# Minibinder design against a Flavobacteriaceae DUF2384 protein

The target is a DUF2384 domain-containing protein from Flavobacteriaceae.

Target sequence: MKSAPKSYPIATKLPDQVNEAAVLSYLSTETVTIFSLDTLREMALFNEAVIADWLNVNVKTLRNYKNKNTVIKDHVQEKIVLLLSLFKHGKQVFGDYKAFSTWLETNNFFFDNKAPVSFLTTFSGVLFTDDRLTALEYGDNV

Starting binder: MSEEERAAIKQAIKHLKALIKSLEANVKKRKKRLAASGGGNEEEEARIKRLQRVIRNLKEELKLLEAALQ

Predicted structure:
Amino acid sequence: MKSAPKSYPIATKLPDQVNEAAVLSYLSTETVTIFSLDTLREMALFNEAVIADWLNVNVKTLRNYKNKNTVIKDHVQEKIVLLLSLFKHGKQVFGDYKAFSTWLETNNFFFDNKAPVSFLTTFSGVLFTDDRLTALEYGDNV
Amino acid sequence: MSEEERAAIKQAIKHLKALIKSLEANVKKRKKRLAASGGGNEEEEARIKRLQRVIRNLKEELKLLEAALQ
Repeated sequence: MKSAPKSYPIATKLPDQVNEAAVLSYLSTETVTIFSLDTLREMALFNEAVIADWLNVNVKTLRNYKNKNTVIKDHVQEKIVLLLSLFKHGKQVFGDYKAFSTWLETNNFFFDNKAPVSFLTTFSGVLFTDDRLTALEYGDNV
Repeated sequence: MSEEERAAIKQAIKHLKALIKSLEANVKKRKKRLAASGGGNEEEEARIKRLQRVIRNLKEELKLLEAALQ
């Protein structure tokens, strides 16, 4: 009787690739809503300040997205989709979102001894982080 | 290197070791569950192999951090 944990319909449709083309393809048929943002908050297990920083908005703006009349700007929608796709991949690599989030918070040699979480403020930083996930997944076996 | 840079590397080593240990525990738990179910779950076996690769590669990253302290 107990159903599976509530799956967010957005999560099942998220791009398998973390890149601009995949984000744009998703947005051609889907709309980013407050549910998209709530999904990111639940996947990431990070506070509002961190998420606002990723989206290049202040915390007040982030909170205002809960208002039905608030329009989420296109570049913010694109970033939300990109981040959701990153977390999808991170979960695949680490087995769960908590392990992935722990890795994101751990200072890393390839991130100039900084935590990968601090690189998620830019599109290119998210792409770099995803490249490092792929490297962990398959490694430099050579 | 600066004292601050050295401290950051030492903290990264500590945290990375803890993450690796956590992932090793996860692998051990998954192997136990797989054995208890009789094995043969190809999807779970693939997930275990993936985690083992991740752990191996994190250990290589740990070596890089340790070398940087020299």

All structures and outcomes here come from computational prediction, and none is measured in an assay.

## R53Y

R53Y is flagged for a possible loss of affinity. R53, on the binder's second helix, hydrogen-bonds to the backbone of target E137. Tyrosine lies against target E137, Y138 and G139 but does not make that bond, so the wider contact seems a poor trade for arginine's polar tip. The starting binder remains the working design.

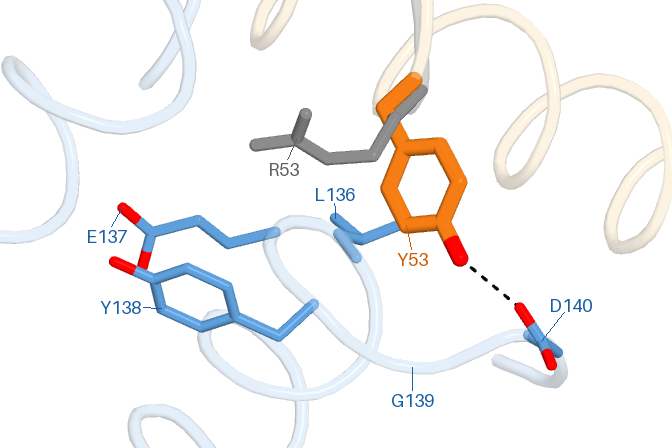
R53Y beside target E137, Y138 and G139, with the old side chain in gray, the new one in orange and target residues in blue. Only one of the repeated predictions is pictured each time, with dashes for its possible hydrogen bonds; the text counts only contacts that most of the models share.

## I9V and H15M

Our model suggests that I9V and H15M together enhance recognition of the target. Both sit on helix 1. I9 only grazes target N113, and valine has no stable contact. H15 rests on target T106, while the flexible methionine reaches E105 as well. That extra packing may help, but neither change is tested alone, so neither can take the credit. Both enter the working design.

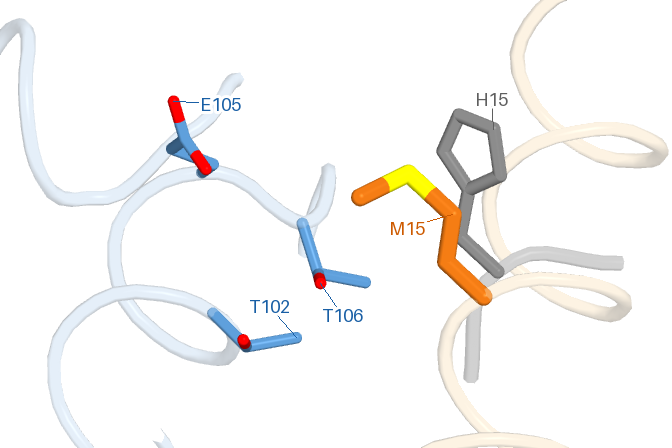
H15M with target T102, E105 and T106.

## R50D

Against the working design, R50D is predicted to give a poorer binder. R50 on helix 2 hydrogen-bonds to the backbone of target Q92, and it both packs against and forms a salt bridge with target E137. Aspartate, short and of the same charge as E137, keeps none of this. Binder N26 gains a hydrogen bond to target D96, but binder N57 loses its bond to the A135 backbone. R50 stays.

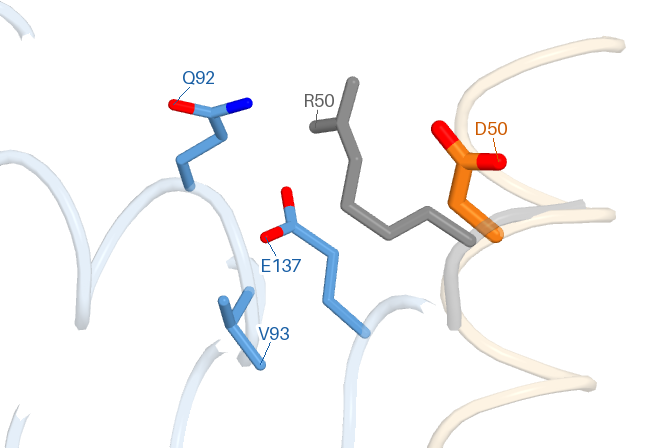
R50D with target Q92, V93 and E137.

## V54I

The model says V54I greatly weakens the interface. V54 on helix 2 sits against target V93, F94 and L136. Isoleucine keeps V93 and L136 but loses F94, and binder R50 no longer bonds to the target Q92 backbone. The chemistry is still hydrophobic, so the likely problem is fit: even one more carbon may be too much here. The change is dropped.

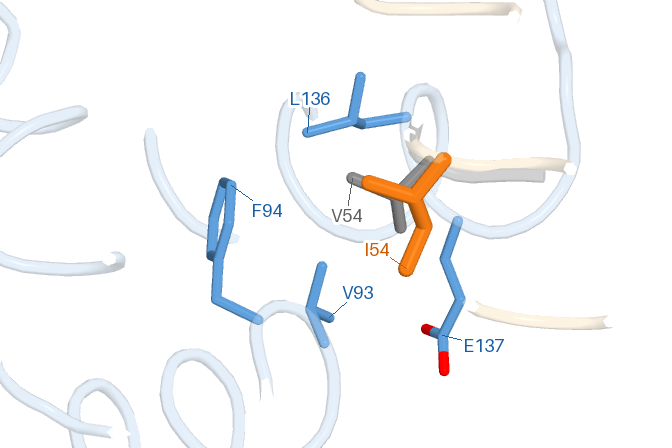
V54I among target V93, F94, L136 and E137.

## E61H

The prediction flags E61H as a possible affinity loss. E61 on helix 2 hydrogen-bonds to target N108 and packs against F110, whereas histidine only leans on N108. Neighbors suffer too: binder N57 loses its bond to target A135 and its packing on L136, and binder L64 comes off target F109. A largely neutral ring may seat this stretch of helix less well than an acid does. The mutant is set aside.

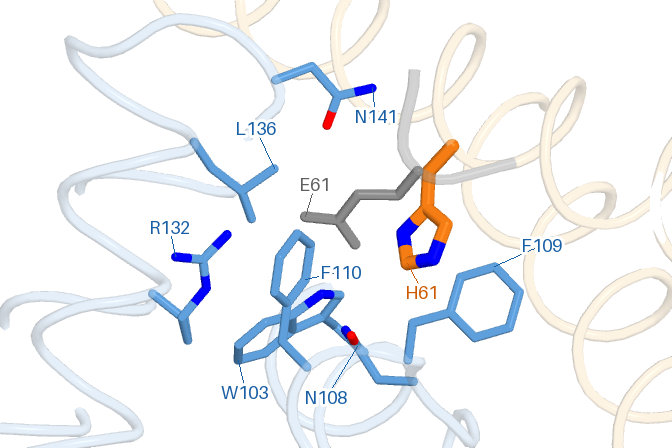
E61H near target N108, F109, F110 and L136.

## R50F

Our model suggests that R50F hinders recognition of the target. Phenylalanine packs against target V93 and E137 but cannot supply arginine's salt bridge or its bond to the Q92 backbone. Binder L51 and V54 also lose touch with target F94. Taken with R50D, this suggests that the site wants a long, positive hydrogen-bond donor, and that bulk is no substitute. R50 is kept.

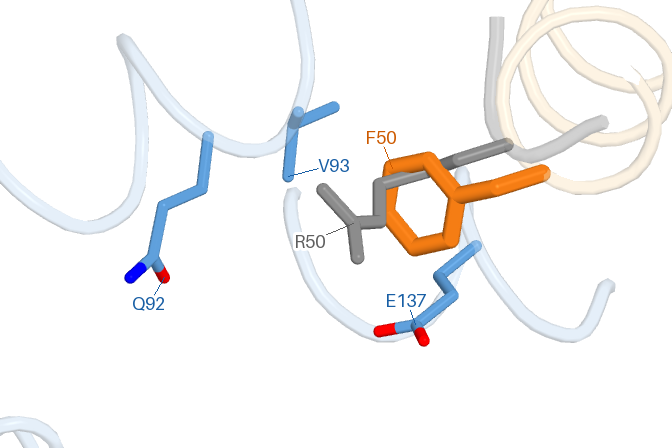
R50F with target Q92, V93 and E137.

## E61M

E61M is predicted to bind less well than the working design. Methionine lies against target F109 and F110, a reasonable match on paper, but gives up the hydrogen bond to N108. As with histidine, binder N57 loses its hold on target A135 and L136, and binder L64 loses F109. The shared pattern hints that the acid helps position its neighbors. Methionine is not adopted.

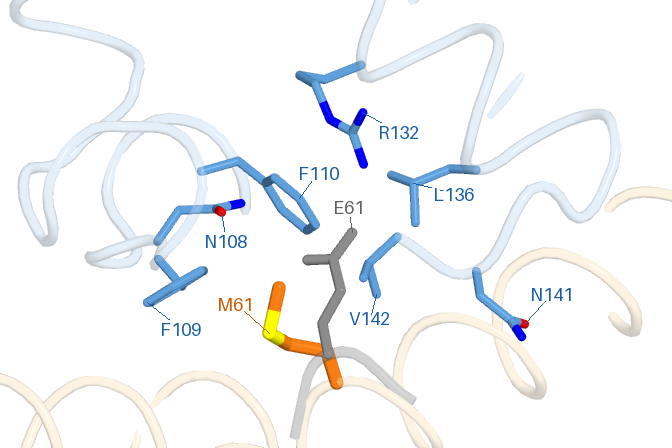
E61M near target N108, F109, F110 and L136.

## A68Q

The model says A68Q strengthens the interface. A68, near the end of helix 2, makes no lasting contact with the target. Glutamine is long enough to lay its side chain against target F109 and hydrogen-bond to N113 through its amide, which plausibly extends the interface at this edge. Q68 joins the working design.

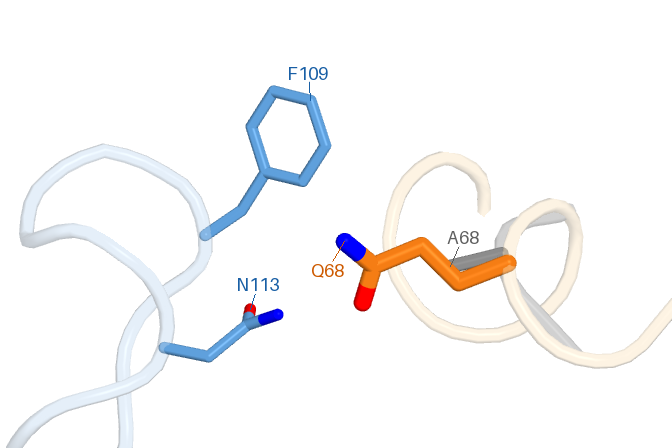
A68Q with target F109 and N113.

## R30H and V54S

R30H with V54S is flagged for a possible large loss of affinity. In the working design, R30 on helix 1 hydrogen-bonds to the backbone of target G95, and V54 packs against target V93 and F94. The mutant cannot be placed on the target with confidence, so its contacts are unknown. Histidine may be too short for the bond, and serine too small and polar for the hydrophobic patch, but the effects cannot be separated. Neither change is kept.

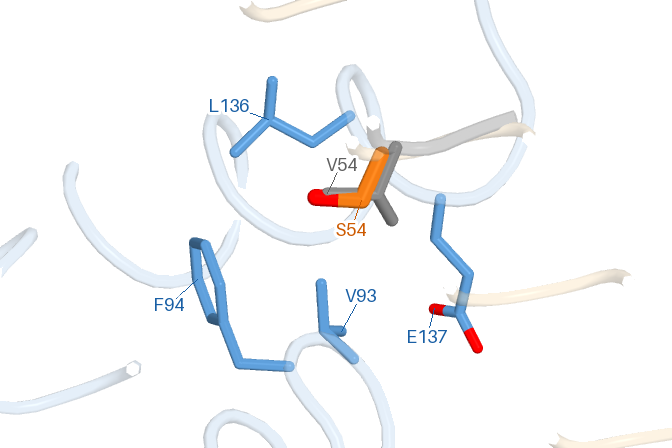
V54S, laid onto the working design's pose, with target V93, F94, L136 and E137.

## N26Y

Our model suggests that N26Y impairs recognition of the target. N26 on helix 1 just brushes target D96, and tyrosine just brushes G95 instead. The ring finds no real packing in this target loop, but such faint contacts do not explain the decline. N26 stays.

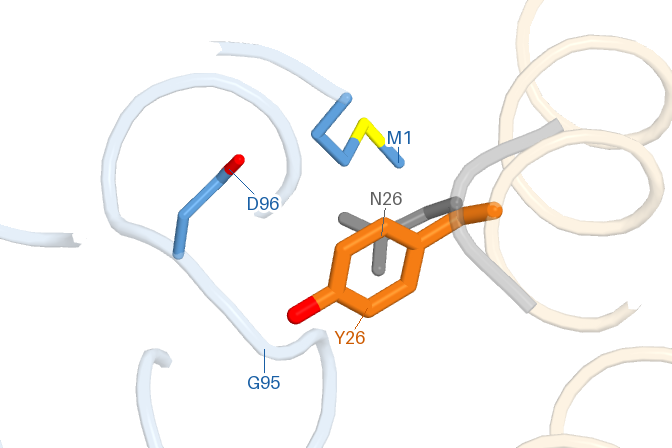
N26Y near target G95 and D96.

## L19D

Compared with the working design, L19D is predicted to give a much poorer binder. L19 on helix 1 packs against target A99, T102 and W103. With aspartate there, no reliable binding pose emerges. Pressing a charged group against this largely nonpolar face of a target helix is probably costly, and leucine's packing is given up as well. The change is discarded.

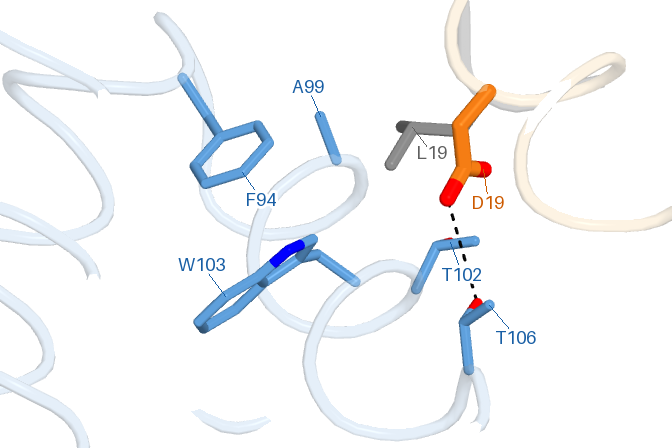
L19D facing target A99, T102 and W103.

## E61D

The model says E61D makes the interface stronger. Aspartate keeps the contact with target F110 but lacks glutamate's hydrogen bond to N108, and binder M15 loses its contact with target E105. These losses do not explain the gain, though they suggest that the N108 bond is dispensable.

Unlike histidine and methionine, aspartate retains the negative charge and leaves the contacts of binder N57 and L64 in place. An acid therefore seems to suit this position, with the shorter one perhaps fitting more easily. D61 is carried into the working design.

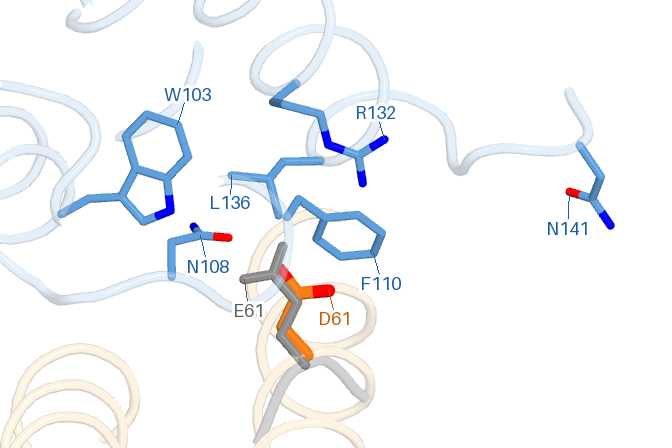
E61D near target N108, F110, R132 and L136.

## L16S

A possible affinity loss is flagged for L16S. L16 on helix 1 has only a glancing contact with target T106, and serine similarly skims T106 and N107. The larger shifts are elsewhere. Binder M15 gains target N107 and binder R50 gains V93, while binder L19 loses A99, V54 loses V93 and N57 loses its bond to the A135 backbone. Leucine may support the binder's own helical structure and so help align the contact residues. L16 is retained.

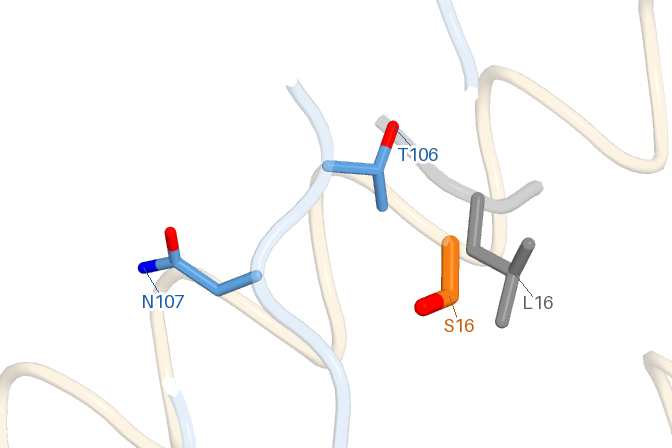
L16S with target T106 and N107.

## L23K

Our model suggests that L23K severely hinders recognition of the target. L23 on helix 1 packs against target F94, the same ring that binder L51 and V54 contact from helix 2. The lysine mutant has no dependable predicted pose. Its charge probably sits badly in this hydrophobic cluster, and its unbranched chain may not fill the space as leucine does. The working design is unchanged.

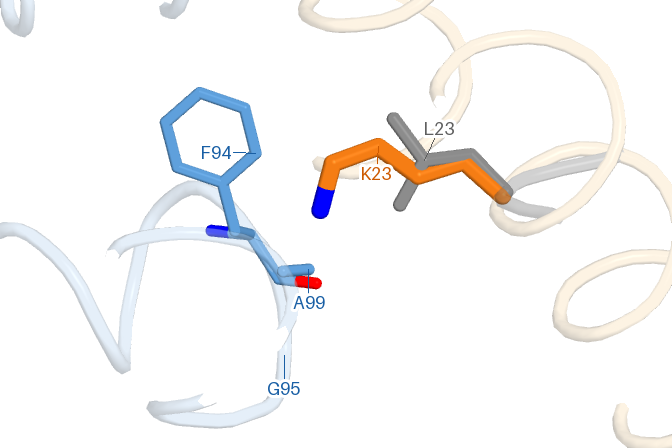
L23K, laid onto the working design's pose, with target F94, G95 and A99.

## L23F

Against the working design, L23F is predicted to bind far more poorly. Leucine's contact with target F94 might seem easy for another aromatic ring to take over, yet this mutant also cannot be placed confidently. Alongside L23K, that suggests shape matters as well as hydrophobicity, with phenylalanine likely too bulky or rigid for the space. L23 stays.

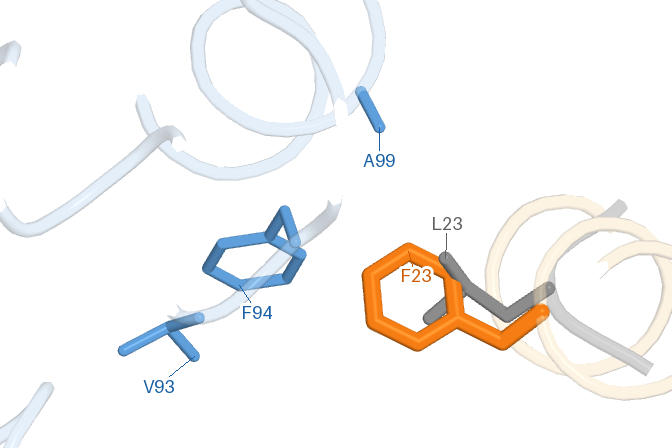
L23F with target V93, F94 and A99.

## V54K

The model says V54K sharply weakens the interface. Valine's packing against target V93 and F94 gives way to a complex too uncertain to read contacts from. Lysine brings both length and charge to a spot where even isoleucine is poorly tolerated, which fits the idea of a tight, nonpolar site. V54 is kept.

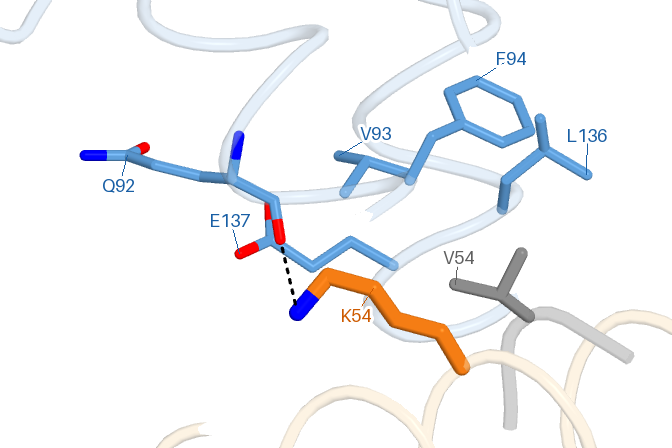
V54K among target V93, F94, L136 and E137.

## L19P

L19P draws a flag for a possible large affinity loss. Proline still touches target T102 and W103, and exchanges A99 for F94. On helix 2, binder R56 gains a salt bridge to target D140, but R50 loses both its bond to the Q92 backbone and its salt bridge with E137.

Proline has no backbone NH and tends to bend a helix, so it may disturb how the whole binder sits. Like aspartate, it is also shorter than leucine and probably covers this surface less well. The mutant is dropped.

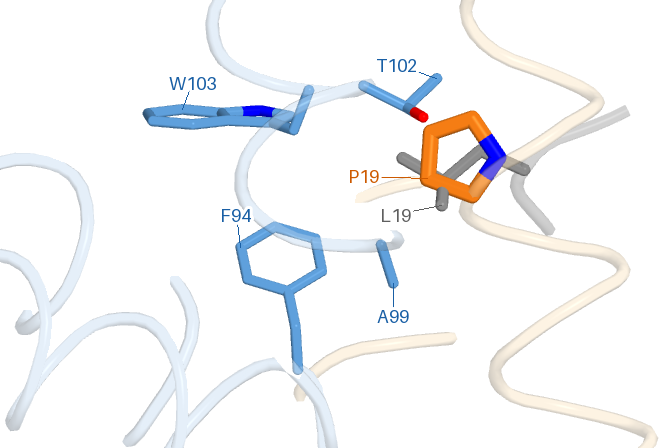
L19P with target F94, A99, T102 and W103.

## N57F

Our model suggests that N57F strongly hinders recognition of the target. N57 on helix 2 hydrogen-bonds to the backbone of target A135 and L136 and packs against L136. Phenylalanine spreads over L136, Y138 and G139 but cannot make those bonds, while binder R50 shifts its packing from target E137 to V93. As at position 53, an aromatic ring seems unable to replace a polar partner for the backbone at the end of this target helix. N57 remains.

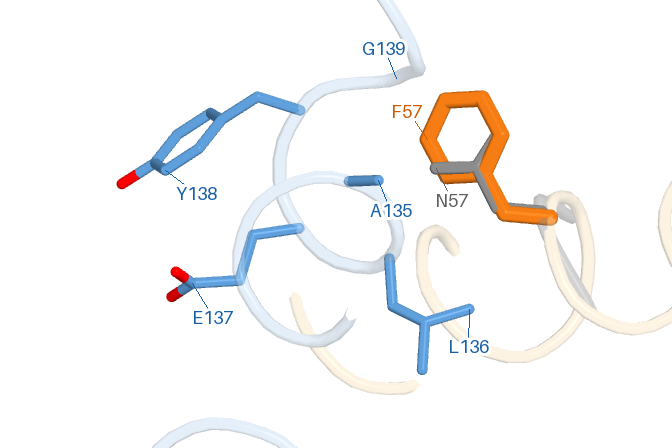
N57F with target A135, L136, Y138 and G139.

## L64H

L64H is predicted to give a much weaker binder than the working design. L64 on helix 2 lies against target F109 and F110, and histidine holds no steady contact with the target. The more polar, flat side chain probably covers these exposed rings less well than leucine does. The change is not kept.

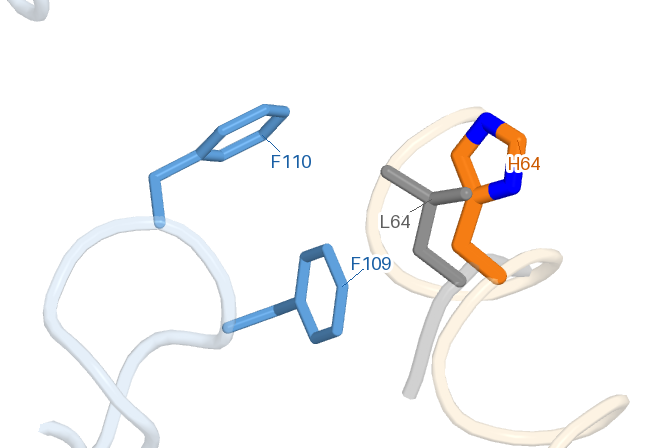
L64H with target F109 and F110.

## The resulting design

The best design overall carries I9V, H15M, E61D and A68Q. It is predicted to bind far better than the starting binder, and its interface is modelled with confidence.

Final sequence: MSEEERAAVKQAIKMLKALIKSLEANVKKRKKRLAASGGGNEEEEARIKRLQRVIRNLKEDLKLLEAQLQ

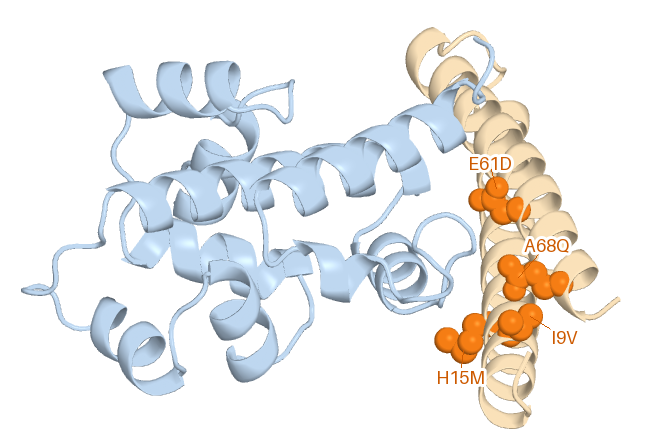
The whole final complex, with the target in pale blue, the binder in pale orange and side chains that differ from the start as orange spheres.

## What this target wants from a binder

The predictions favor closely fitted aliphatic side chains on the target's hydrophobic surfaces. Binder L23 and V54 meet target F94, with V54 also on V93. Binder L19 covers target A99, T102 and W103, and L64 covers F109 and F110. Every mutant at these positions is predicted to do much worse. Binder L51, L58 and L65 add packing on target F94, L136 and F109 respectively, though they are not varied.

Around the end of the target helix at A135 to E137, the predictions favor hydrogen-bond donors: asparagine at binder position 57 and arginine at 53. Arginine at 50 pairs with target E137 and also bonds to the Q92 backbone. Position 61 does best with an acid, preferably aspartate, and glutamine at 68 extends the interface to target F109 and N113. V9 and M15 are favored only as a pair.

The predictions argue against charged or polar groups at the hydrophobic positions, extra bulk at 23 or 54, proline within helix 1, and aromatic rings in place of the backbone-binding donors. They also favor leaving L16 and N26 as they are, even though both hardly touch the target.